The starting design is a nanobody directed at an FHIPEP family protein from Escherichia coli, and it sits against the target using all three CDRs and a little framework. All structures and binding outcomes here are computed predictions, and none has been measured.

Target sequence: MKYPDLLKEILRYITVQRISEVIQRLILERISVRNMRLVMEALALWSPREKDIITLVEHVRGALGRYICHKFSYSGEIKAIVISPEIEDRIRDGVRPTAGGTFLNLDASEAEMILDNFKLALSGINIPIKDIILLGSVDIRRFIKKLIESSYRDLEVLSYGELTENVPVNILKTI

Starting nanobody: EVQLVESGGGVVQPGGSLRLSCVASRISSRIKTVAWYRQTPGNQRDWLATIFTDGSTIYADSVKGRFTVSRDNAKNTVYLQMNSLRPEDTALYYCRDEGYLYWGQGTLVTVSS

Predicted starting complex, target first:
Amino acid sequence: MKYPDLLKEILRYITVQRISEVIQRLILERISVRNMRLVMEALALWSPREKDIITLVEHVRGALGRYICHKFSYSGEIKAIVISPEIEDRIRDGVRPTAGGTFLNLDASEAEMILDNFKLALSGINIPIKDIILLGSVDIRRFIKKLIESSYRDLEVLSYGELTENVPVNILKTI
Amino acid sequence: EVQLVESGGGVVQPGGSLRLSCVASRISSRIKTVAWYRQTPGNQRDWLATIFTDGSTIYADSVKGRFTVSRDNAKNTVYLQMNSLRPEDTALYYCRDEGYLYWGQGTLVTVSS
């Protein structure tokens, strides 16, 4: 589909304002939008079926997986700490919908227990934090990042949607 | 809309083997990281195994050594090879593409003598 036709199709399902919000959120997480064609193709695919802007951004990130995998690989591979289904479910149970979207609302004690699991896993790894990523589900990636960012600003969080077949995944640990 | 379709379920005796397949019903999208789950009536779905985009794998302790997950990216398909089946493996088996959060409809595996 040519670029003008692609924009026309997207605007049937999403406003210019909402497209701008997607781009702003990508830039806030330092994700380049140089390949605007991929961003627009992802918006055309997902806008008819996804009304939540935050979730739409996650799917657009998935379309940028080649760039994201390159950006966050070290020595030719993604060095990952995988978040277990059990921990993901605990985080997922704390996600609350609001009129403005969804947010994470965990008890302080629950949040501390989850953060302690991250701290323990990281203490056993002799790789700089900037060279490691946490890997989790598409629906909770941003909440994991929010949970850890005060303690581990340099620890990036990717979702399974951002992995590509061309970049090896080195699973360091599961938490 | 993309859907995953499981197949290969059936009735098998204890100690037997089955191979399940998980394929995208629409070919326009490549499957990403795929996980297998199973569910018995009245219970939550149990995670069994995950295969990443590069073919690396992780397994639940309950199935490690008996189940093997593999993928054929050219066919947009993931497989679950189940060996040494036990009556407690009787369940609906689902695949889920963890990159798009798409579920399949499930395929029934019954292990009984």
């Amino acid at each position: 589909m040519k670029y003008p036709d692609l924009l026309k199709e997207i605007l049937r399902y999403i406003t210019v304002q909402r497209i701008s919000e997607v781009i702003q959120r990508l830039i806030l997480e330092r994700i380049s939008v140089r390949n605007m064609r991929l961003v627009m193709e992802a918006l055309a695919l997902w806008s008819p079926r996804e009304k939540d802007i935050i979730t739409l951004v996650e799917h657009v990130r998935g379309a940028l997986g080649r760039y994201i995998c390159h950006k966050f690989s070290y020595s030719g591979e993604i060095k990952a700490i995988v978040i277990s289904p059990e921990i993901e479910d605990r985080i997922r149970d704390g996600v609350r919908p609001t009129a403005g979207g969804t947010f994470l609302n965990l008890d302080a004690s629950e949040a501390e227990m989850i953060l302690d699991n991250f701290k323990l896993a990281l203490s056993g790894i002799n790789i700089p934090i900037k060279d490691i990523i946490l890997l989790g589900s598409v629906d909770i990636r941003r909440f994991i990042k929010k949970l850890i960012e005060s303690s581990y600003r340099d620890l990036e969080v990717l979702s399974y949607g951002e992995l590509t077949e061309n970049v090896p995944v080195n699973i360091l640990k599961t938490i | 809309e993309v859907q995953l379709v499981e197949s290969g379920g059936g009735v098998v005796q204890p100690g037997g083997s089955l191979r399940l397949s998980c394929v995208a019903s629409r070919i326009s999208s490549r499957i990403k990281t795929v996980a297998w789950y199973r569910q018995t009536p009245g219970n939550q779905r149990d995670w069994l195994a995950t295969i990443f985009t590069d073919g690396s794998t992780i397994y639940a302790d309950s199935v490690k050594g008996r189940f093997t997950v593999s993928r054929d990216n050219a066919k947009n398909t993931v497989y679950l090879q189940m060996n040494s089946l036990r009556p407690e493996d009787t369940a609906l088996y689902y695949c889920r593409d963890e990159g798009y959060l798409y579920w399949g409809q499930g395929t029934l595996v019954t292990v009984s003598s």

Numbering runs sequentially along each chain, not by an antibody scheme. In CDR1, Lys32 hydrogen bonds to the backbone of target Gly62 and Gly161, and Thr33 rests on target Tyr160. CDR2 puts Phe52 on a hydrophobic patch and runs along the target loop from Leu163 to Val169. CDR3 reaches target Trp46, Arg49 and Val138. From the framework, Trp47 leans on target Pro85 and Asn73 hydrogen bonds to target Glu165. This design is the current lead until a mutant improves on it.

## Mutant 1: Asp54

Changing aspartate 54 to serine gives a large predicted loss. Asp54, in CDR2, lies against target Pro168 and Val169 and hydrogen bonds to the Val169 backbone. Serine is shorter and uncharged, so it may fail to hold that bond. This is an inference, since the mutant cannot be placed reliably on the target.

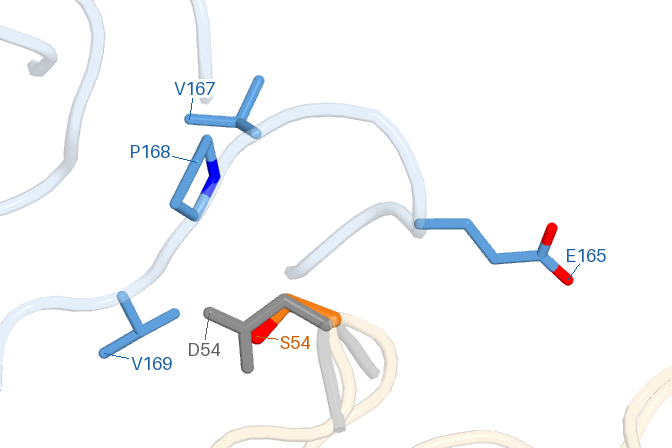
Aspartate 54 to serine, with the old side chain in gray, the new one in orange, and target Glu165, Val167, Pro168 and Val169 in blue. In every panel, a dashed line is a polar contact in that particular model; a bond that most other predictions lack is treated as absent in the text.

## Mutant 2: Asp54 and Tyr102

With aspartate 54 to tyrosine and tyrosine 102 to glutamine, the nanobody is predicted to bind far worse. A bulky ring replaces the carboxylate beside target Val169, while CDR3 loses the ring that lies on target Trp46 and hydrogen bonds to target Arg49. No dependable binding mode emerges, and either mutation could be responsible.

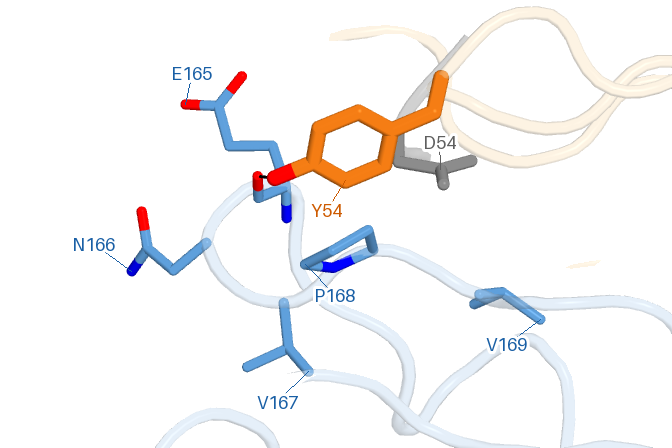
Aspartate 54 to tyrosine, beside the target stretch from Glu165 to Val169.

## Mutant 3: Ser56

Mutating serine 56 to tryptophan makes predicted affinity much lower. Ser56 in CDR2 only grazes target Val169 and Ile171. A large aromatic group could in principle cover those hydrophobic side chains, but the mutant has no well-defined placement. There may simply be too little room for an indole.

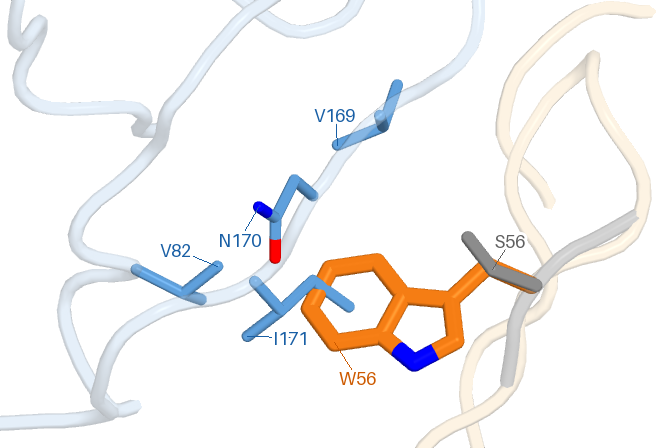
Serine 56 to tryptophan, overlaid on the current lead's pose near target Val82, Val169 and Ile171.

## Mutant 4: Ser28 and Gly99

Serine 28 to glycine, together with glycine 99 to serine, brings a large predicted loss. Ser28 in CDR1 has no consistent contact, and Gly99 in CDR3 just brushes target Val138, Tyr160 and Gly161. The mutant's position is uncertain, and those light contacts explain little. Added flexibility in CDR1 or a side chain at 99 could each disturb a loop's shape.

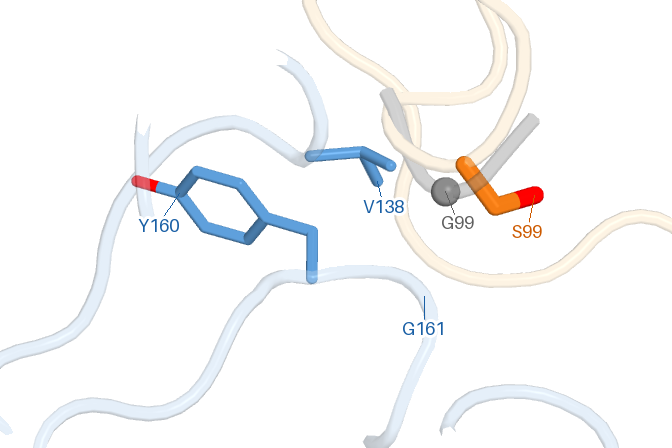
Glycine 99 to serine, with target Val138, Tyr160 and Gly161.

## Mutant 5: Phe52 and Leu101

Phenylalanine 52 goes to glycine and leucine 101 to isoleucine, and predicted affinity decreases sharply. Phe52 covers target Val82, Leu135, Tyr160 and Ile171, while Leu101 meets target Val138 and Asp139. Stripping the side chain from a hydrophobic patch seems the likelier cause, but the mutations are not separated and there is no trustworthy complex to inspect.

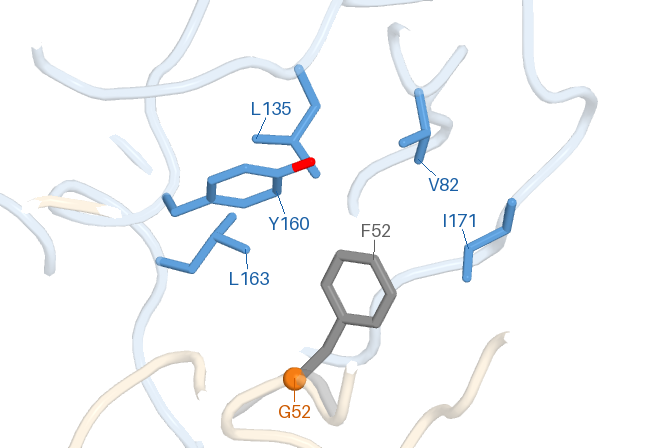
Phenylalanine 52 to glycine, overlaid on the current lead's pose among target Val82, Leu135, Tyr160 and Ile171.

## Mutant 6: Tyr100 and Tyr102

Combining tyrosine 100 to alanine with tyrosine 102 to asparagine gives a design predicted to bind much worse. Both tyrosines lie against target Trp46, and the mutant finds no settled pose. Small or polar replacements probably leave the broad face of that tryptophan uncovered, though this pair cannot show which tyrosine matters more.

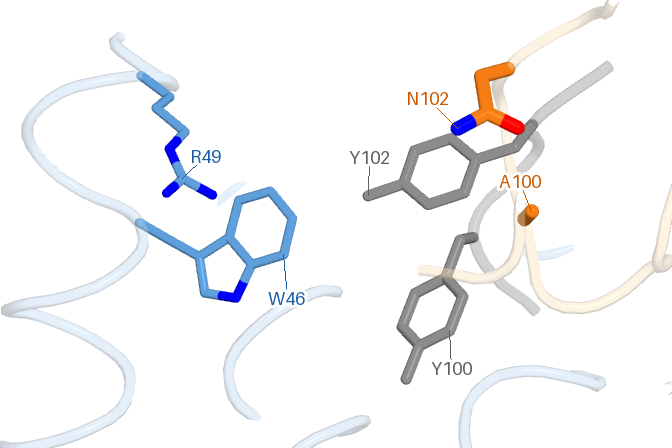
Tyrosine 100 to alanine and tyrosine 102 to asparagine, with target Trp46 and Arg49.

## Mutant 7: Asp54 and Tyr102

Aspartate 54 to glutamate plus tyrosine 102 to phenylalanine leaves predicted affinity about the same. Glu54 keeps the carboxylate, the contacts with target Pro168 and Val169 and the backbone hydrogen bond, and it also reaches target Glu165. Phe102 makes no lasting contact, and binder Thr53 loses its hydrogen bond to the backbone of target Thr164. The contacts of Tyr102 therefore look dispensable, unless Glu54 is compensating. The starting design remains the current lead.

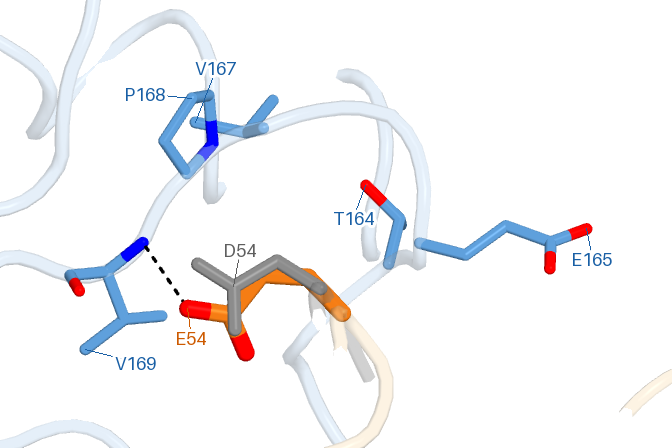
Aspartate 54 to glutamate, beside target Thr164, Glu165, Pro168 and Val169.

## Mutant 8: Asp54

Aspartate 54 to asparagine, on its own, produces a large predicted loss. Asparagine is nearly the same size, but it swaps a charged carboxylate for a neutral amide, a weaker acceptor for the target Val169 backbone. The mutant cannot be positioned with confidence. Read alongside serine and glutamate, it suggests that this version of CDR2 depends on a carboxylate at 54.

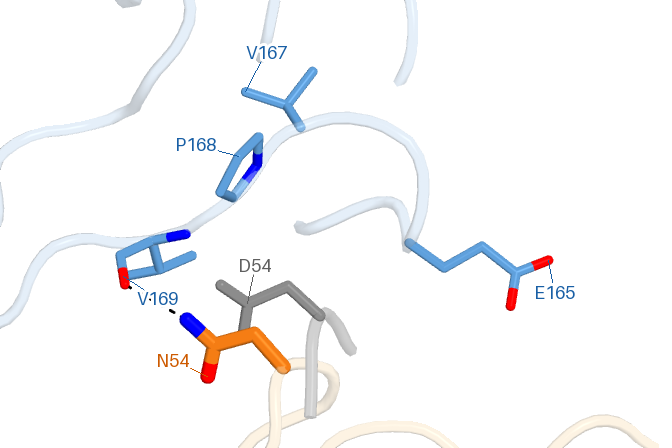
Aspartate 54 to asparagine, with target Glu165, Val167, Pro168 and Val169.

## Mutant 9: Phe52 and Tyr100

After phenylalanine 52 to tyrosine and tyrosine 100 to serine, predicted affinity is far lower. The first mutation brings a hydroxyl to the hydrophobic patch around target Leu135, where burying it could be costly. The second takes a ring away from target Trp46. Either could explain the result, and no reliable pose is available to distinguish them.

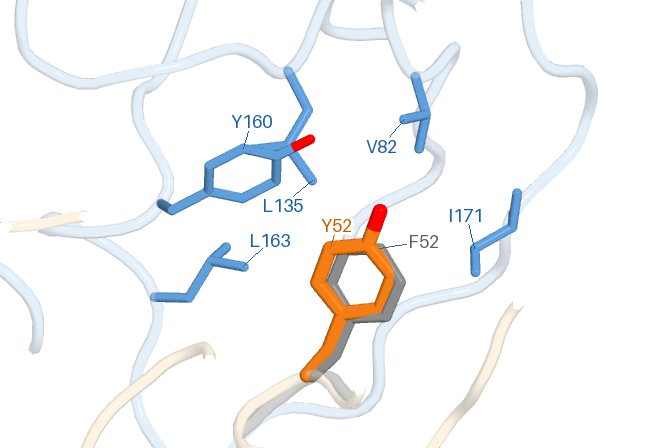
Phenylalanine 52 to tyrosine, overlaid on the current lead's pose near target Val82, Leu135, Tyr160 and Ile171.

## Mutant 10: Thr53

The threonine 53 to arginine mutant is predicted to bind far worse. Thr53 nestles against target Leu163 and Glu165 and hydrogen bonds to the backbone of target Thr164. Arginine might seem a natural partner for the glutamate, yet no convincing complex forms. Its long side chain probably does not fit so close to the target loop.

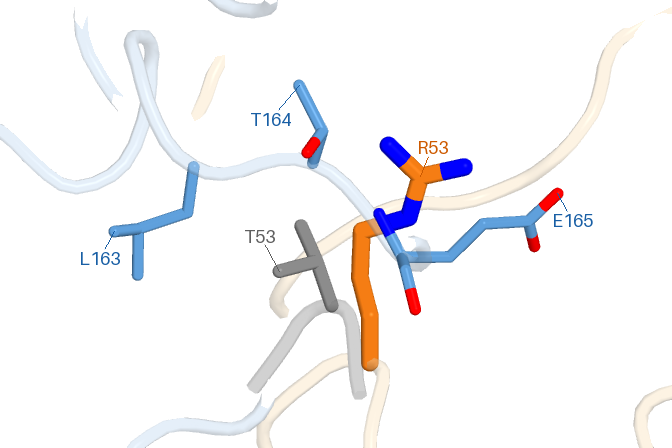
Threonine 53 to arginine, with target Leu163, Thr164 and Glu165.

## Mutant 11: Phe52

Changing phenylalanine 52 to leucine gives a predicted gain. Where the ring lay on target Val82, Leu135, Tyr160 and Ile171, the leucine sits mainly against target Leu163 and Val169. Nearby, binder Ser56 gains a hydrogen bond to the target Val169 backbone and binder Ile58 settles on target Val82, although binder Leu101 leaves target Asp139.

A smaller side chain that is still hydrophobic seems to let CDR2 seat more snugly, so part of the benefit may come through its neighbors. This mutant becomes the current lead.

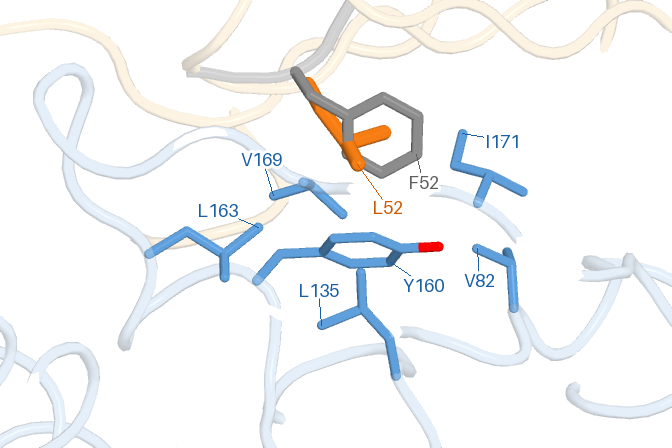
Phenylalanine 52 to leucine, among target Val82, Leu135, Tyr160, Leu163, Val169 and Ile171.

## Mutant 12: Asp54 and Tyr102

With aspartate 54 to alanine and tyrosine 102 to leucine, predicted affinity increases. Ala54 touches target Glu165 and gives up target Pro168 and Val169, including the hydrogen bond. Leu102 does not keep the tyrosine's contact with target Trp46. Binder Leu52 picks up target Leu135, while binder Thr53 loses its bond to the target Thr164 backbone.

These contacts do not readily explain a gain, and neither mutation can be credited alone. One reading is that the carboxylate at 54 becomes expendable once Ser56 holds the target Val169 backbone. Both mutations join Leu52 in the current lead.

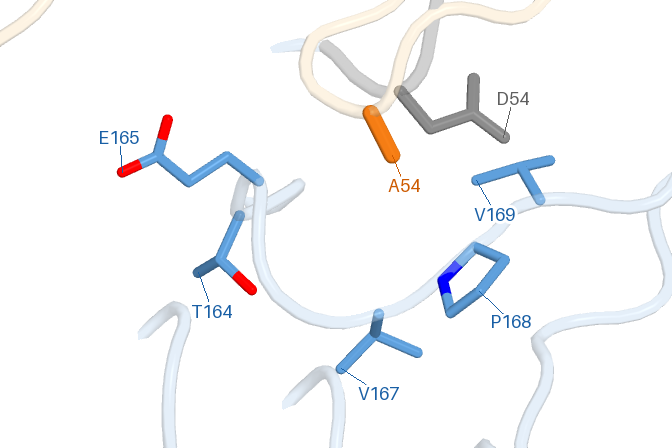
Aspartate 54 to alanine, beside target Thr164, Glu165, Pro168 and Val169.

## Mutant 13: Thr33 and Thr53

Threonine 33 to serine with threonine 53 to proline is predicted to bind better. Ser33 stays on target Tyr160 and adds a hydrogen bond to its backbone. Pro53 lies against target Leu163, Thr164 and Glu165, just as the threonine does in the current lead. Elsewhere, binder Leu101 gains target His59 and binder Leu52 loses a contact with target Ile171.

The new bond may help, and proline may stiffen CDR2 at little cost, since the Thr53 hydrogen bond is already gone. Their separate effects are unknown, and both are carried forward.

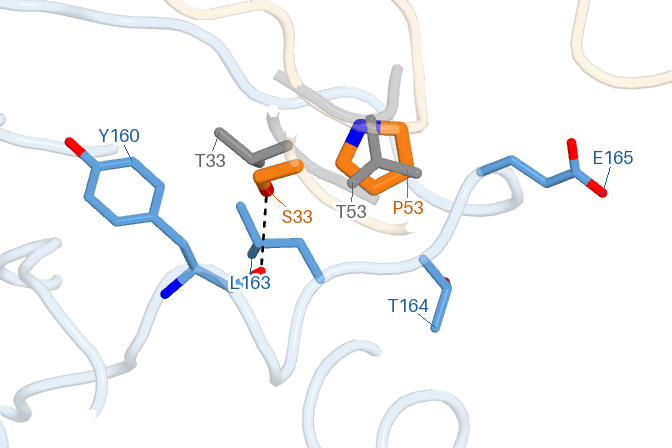
Threonine 33 to serine and threonine 53 to proline, with target Tyr160, Leu163, Thr164 and Glu165.

## Mutant 14: Leu101 and Leu102

Leucine 101 to aspartate and leucine 102 to isoleucine leave predicted affinity essentially unchanged. Leu101 rests on target His59 and Val138, whereas Asp101 only skims target Arg49. Ile102 loses even the glancing contact that Leu102 makes with that arginine. This end of CDR3 appears tolerant, and the current lead is kept.

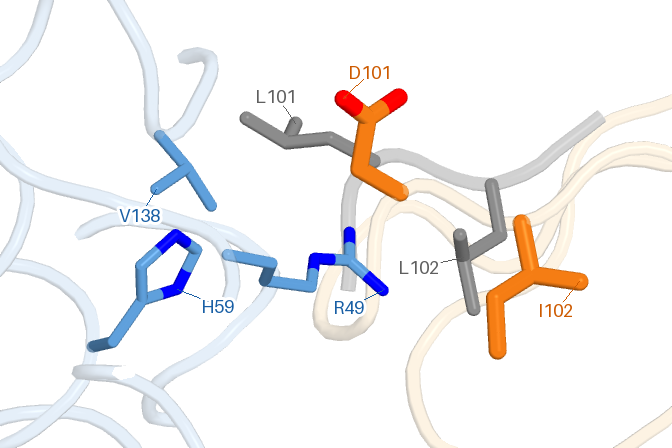
Leucine 101 to aspartate and leucine 102 to isoleucine, near target Arg49, His59 and Val138.

## Mutant 15: Ile58 and Tyr100

Isoleucine 58 to alanine with tyrosine 100 to valine causes a large predicted loss. Ala58 no longer reaches target Val82 and Ile171. Val100 still touches target Trp46, though with a smaller side chain, and binder Leu101 shifts from target His59 to Asp139. Reduced hydrophobic coverage at either mutated site could be the cause, and neither mutation is kept.

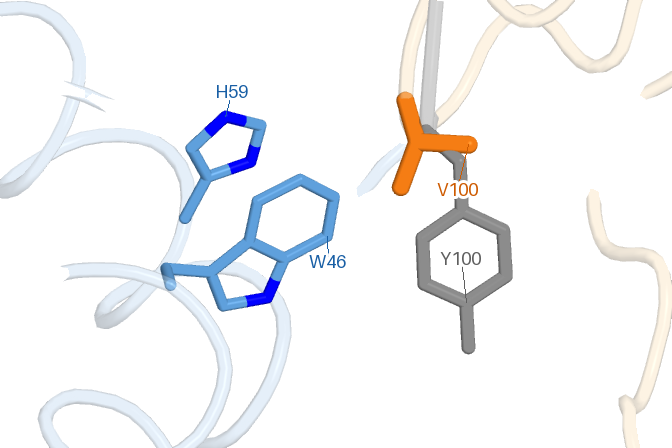
Tyrosine 100 to valine, with target Trp46 and His59.

## What the predictions favor

The best design is mutant 13, which is predicted to bind far better than the start. It carries threonine 33 to serine, phenylalanine 52 to leucine, threonine 53 to proline, aspartate 54 to alanine and tyrosine 102 to leucine, and its interface is modelled with confidence.

Final nanobody: EVQLVESGGGVVQPGGSLRLSCVASRISSRIKSVAWYRQTPGNQRDWLATILPAGSTIYADSVKGRFTVSRDNAKNTVYLQMNSLRPEDTALYYCRDEGYLLWGQGTLVTVSS

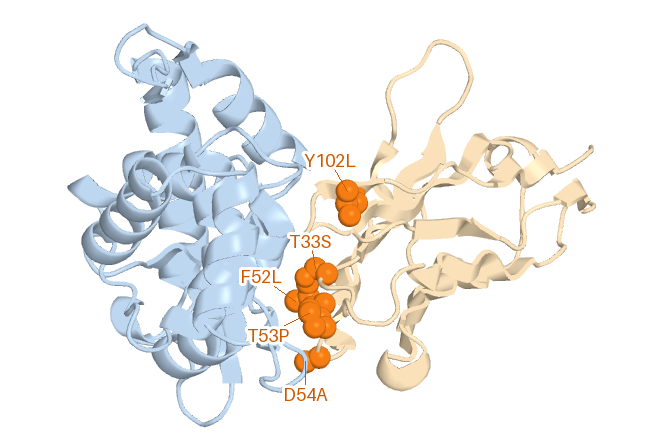
The final complex, with the target in pale blue, the nanobody in pale orange and the side chains that differ from the start as orange spheres.

The predictions favor a compact, hydrophobic CDR2. Leu52 fits among target Leu135, Tyr160, Leu163 and Val169, and it is the only mutation shown to give a predicted gain alone. Ile58 covers target Val82 and Ile171, while the small Pro53 and Ala54 follow the target loop around Glu165.

Around that core, the favored polar contacts mostly go to the target's backbone: Lys32 to target Gly62 and Gly161, Ser33 to target Tyr160, and Ser56 to target Val169. Trp47, Asn73 and Glu98 keep their contacts with target Pro85, Glu165 and Tyr160, respectively, though like Lys32 they are untested. In CDR3, an aromatic residue at 100 against target Trp46 looks worth keeping, with the caveat that every replacement comes paired with another mutation. Positions 101 and 102 are more forgiving.

The predictions argue against bulky side chains at 53 and 56 and, on the evidence of paired mutations, against glycine or tyrosine at 52, trimming Ile58, or changing Ser28 and Gly99 together. At 54, they favor keeping a carboxylate unless another binder residue holds the target Val169 backbone.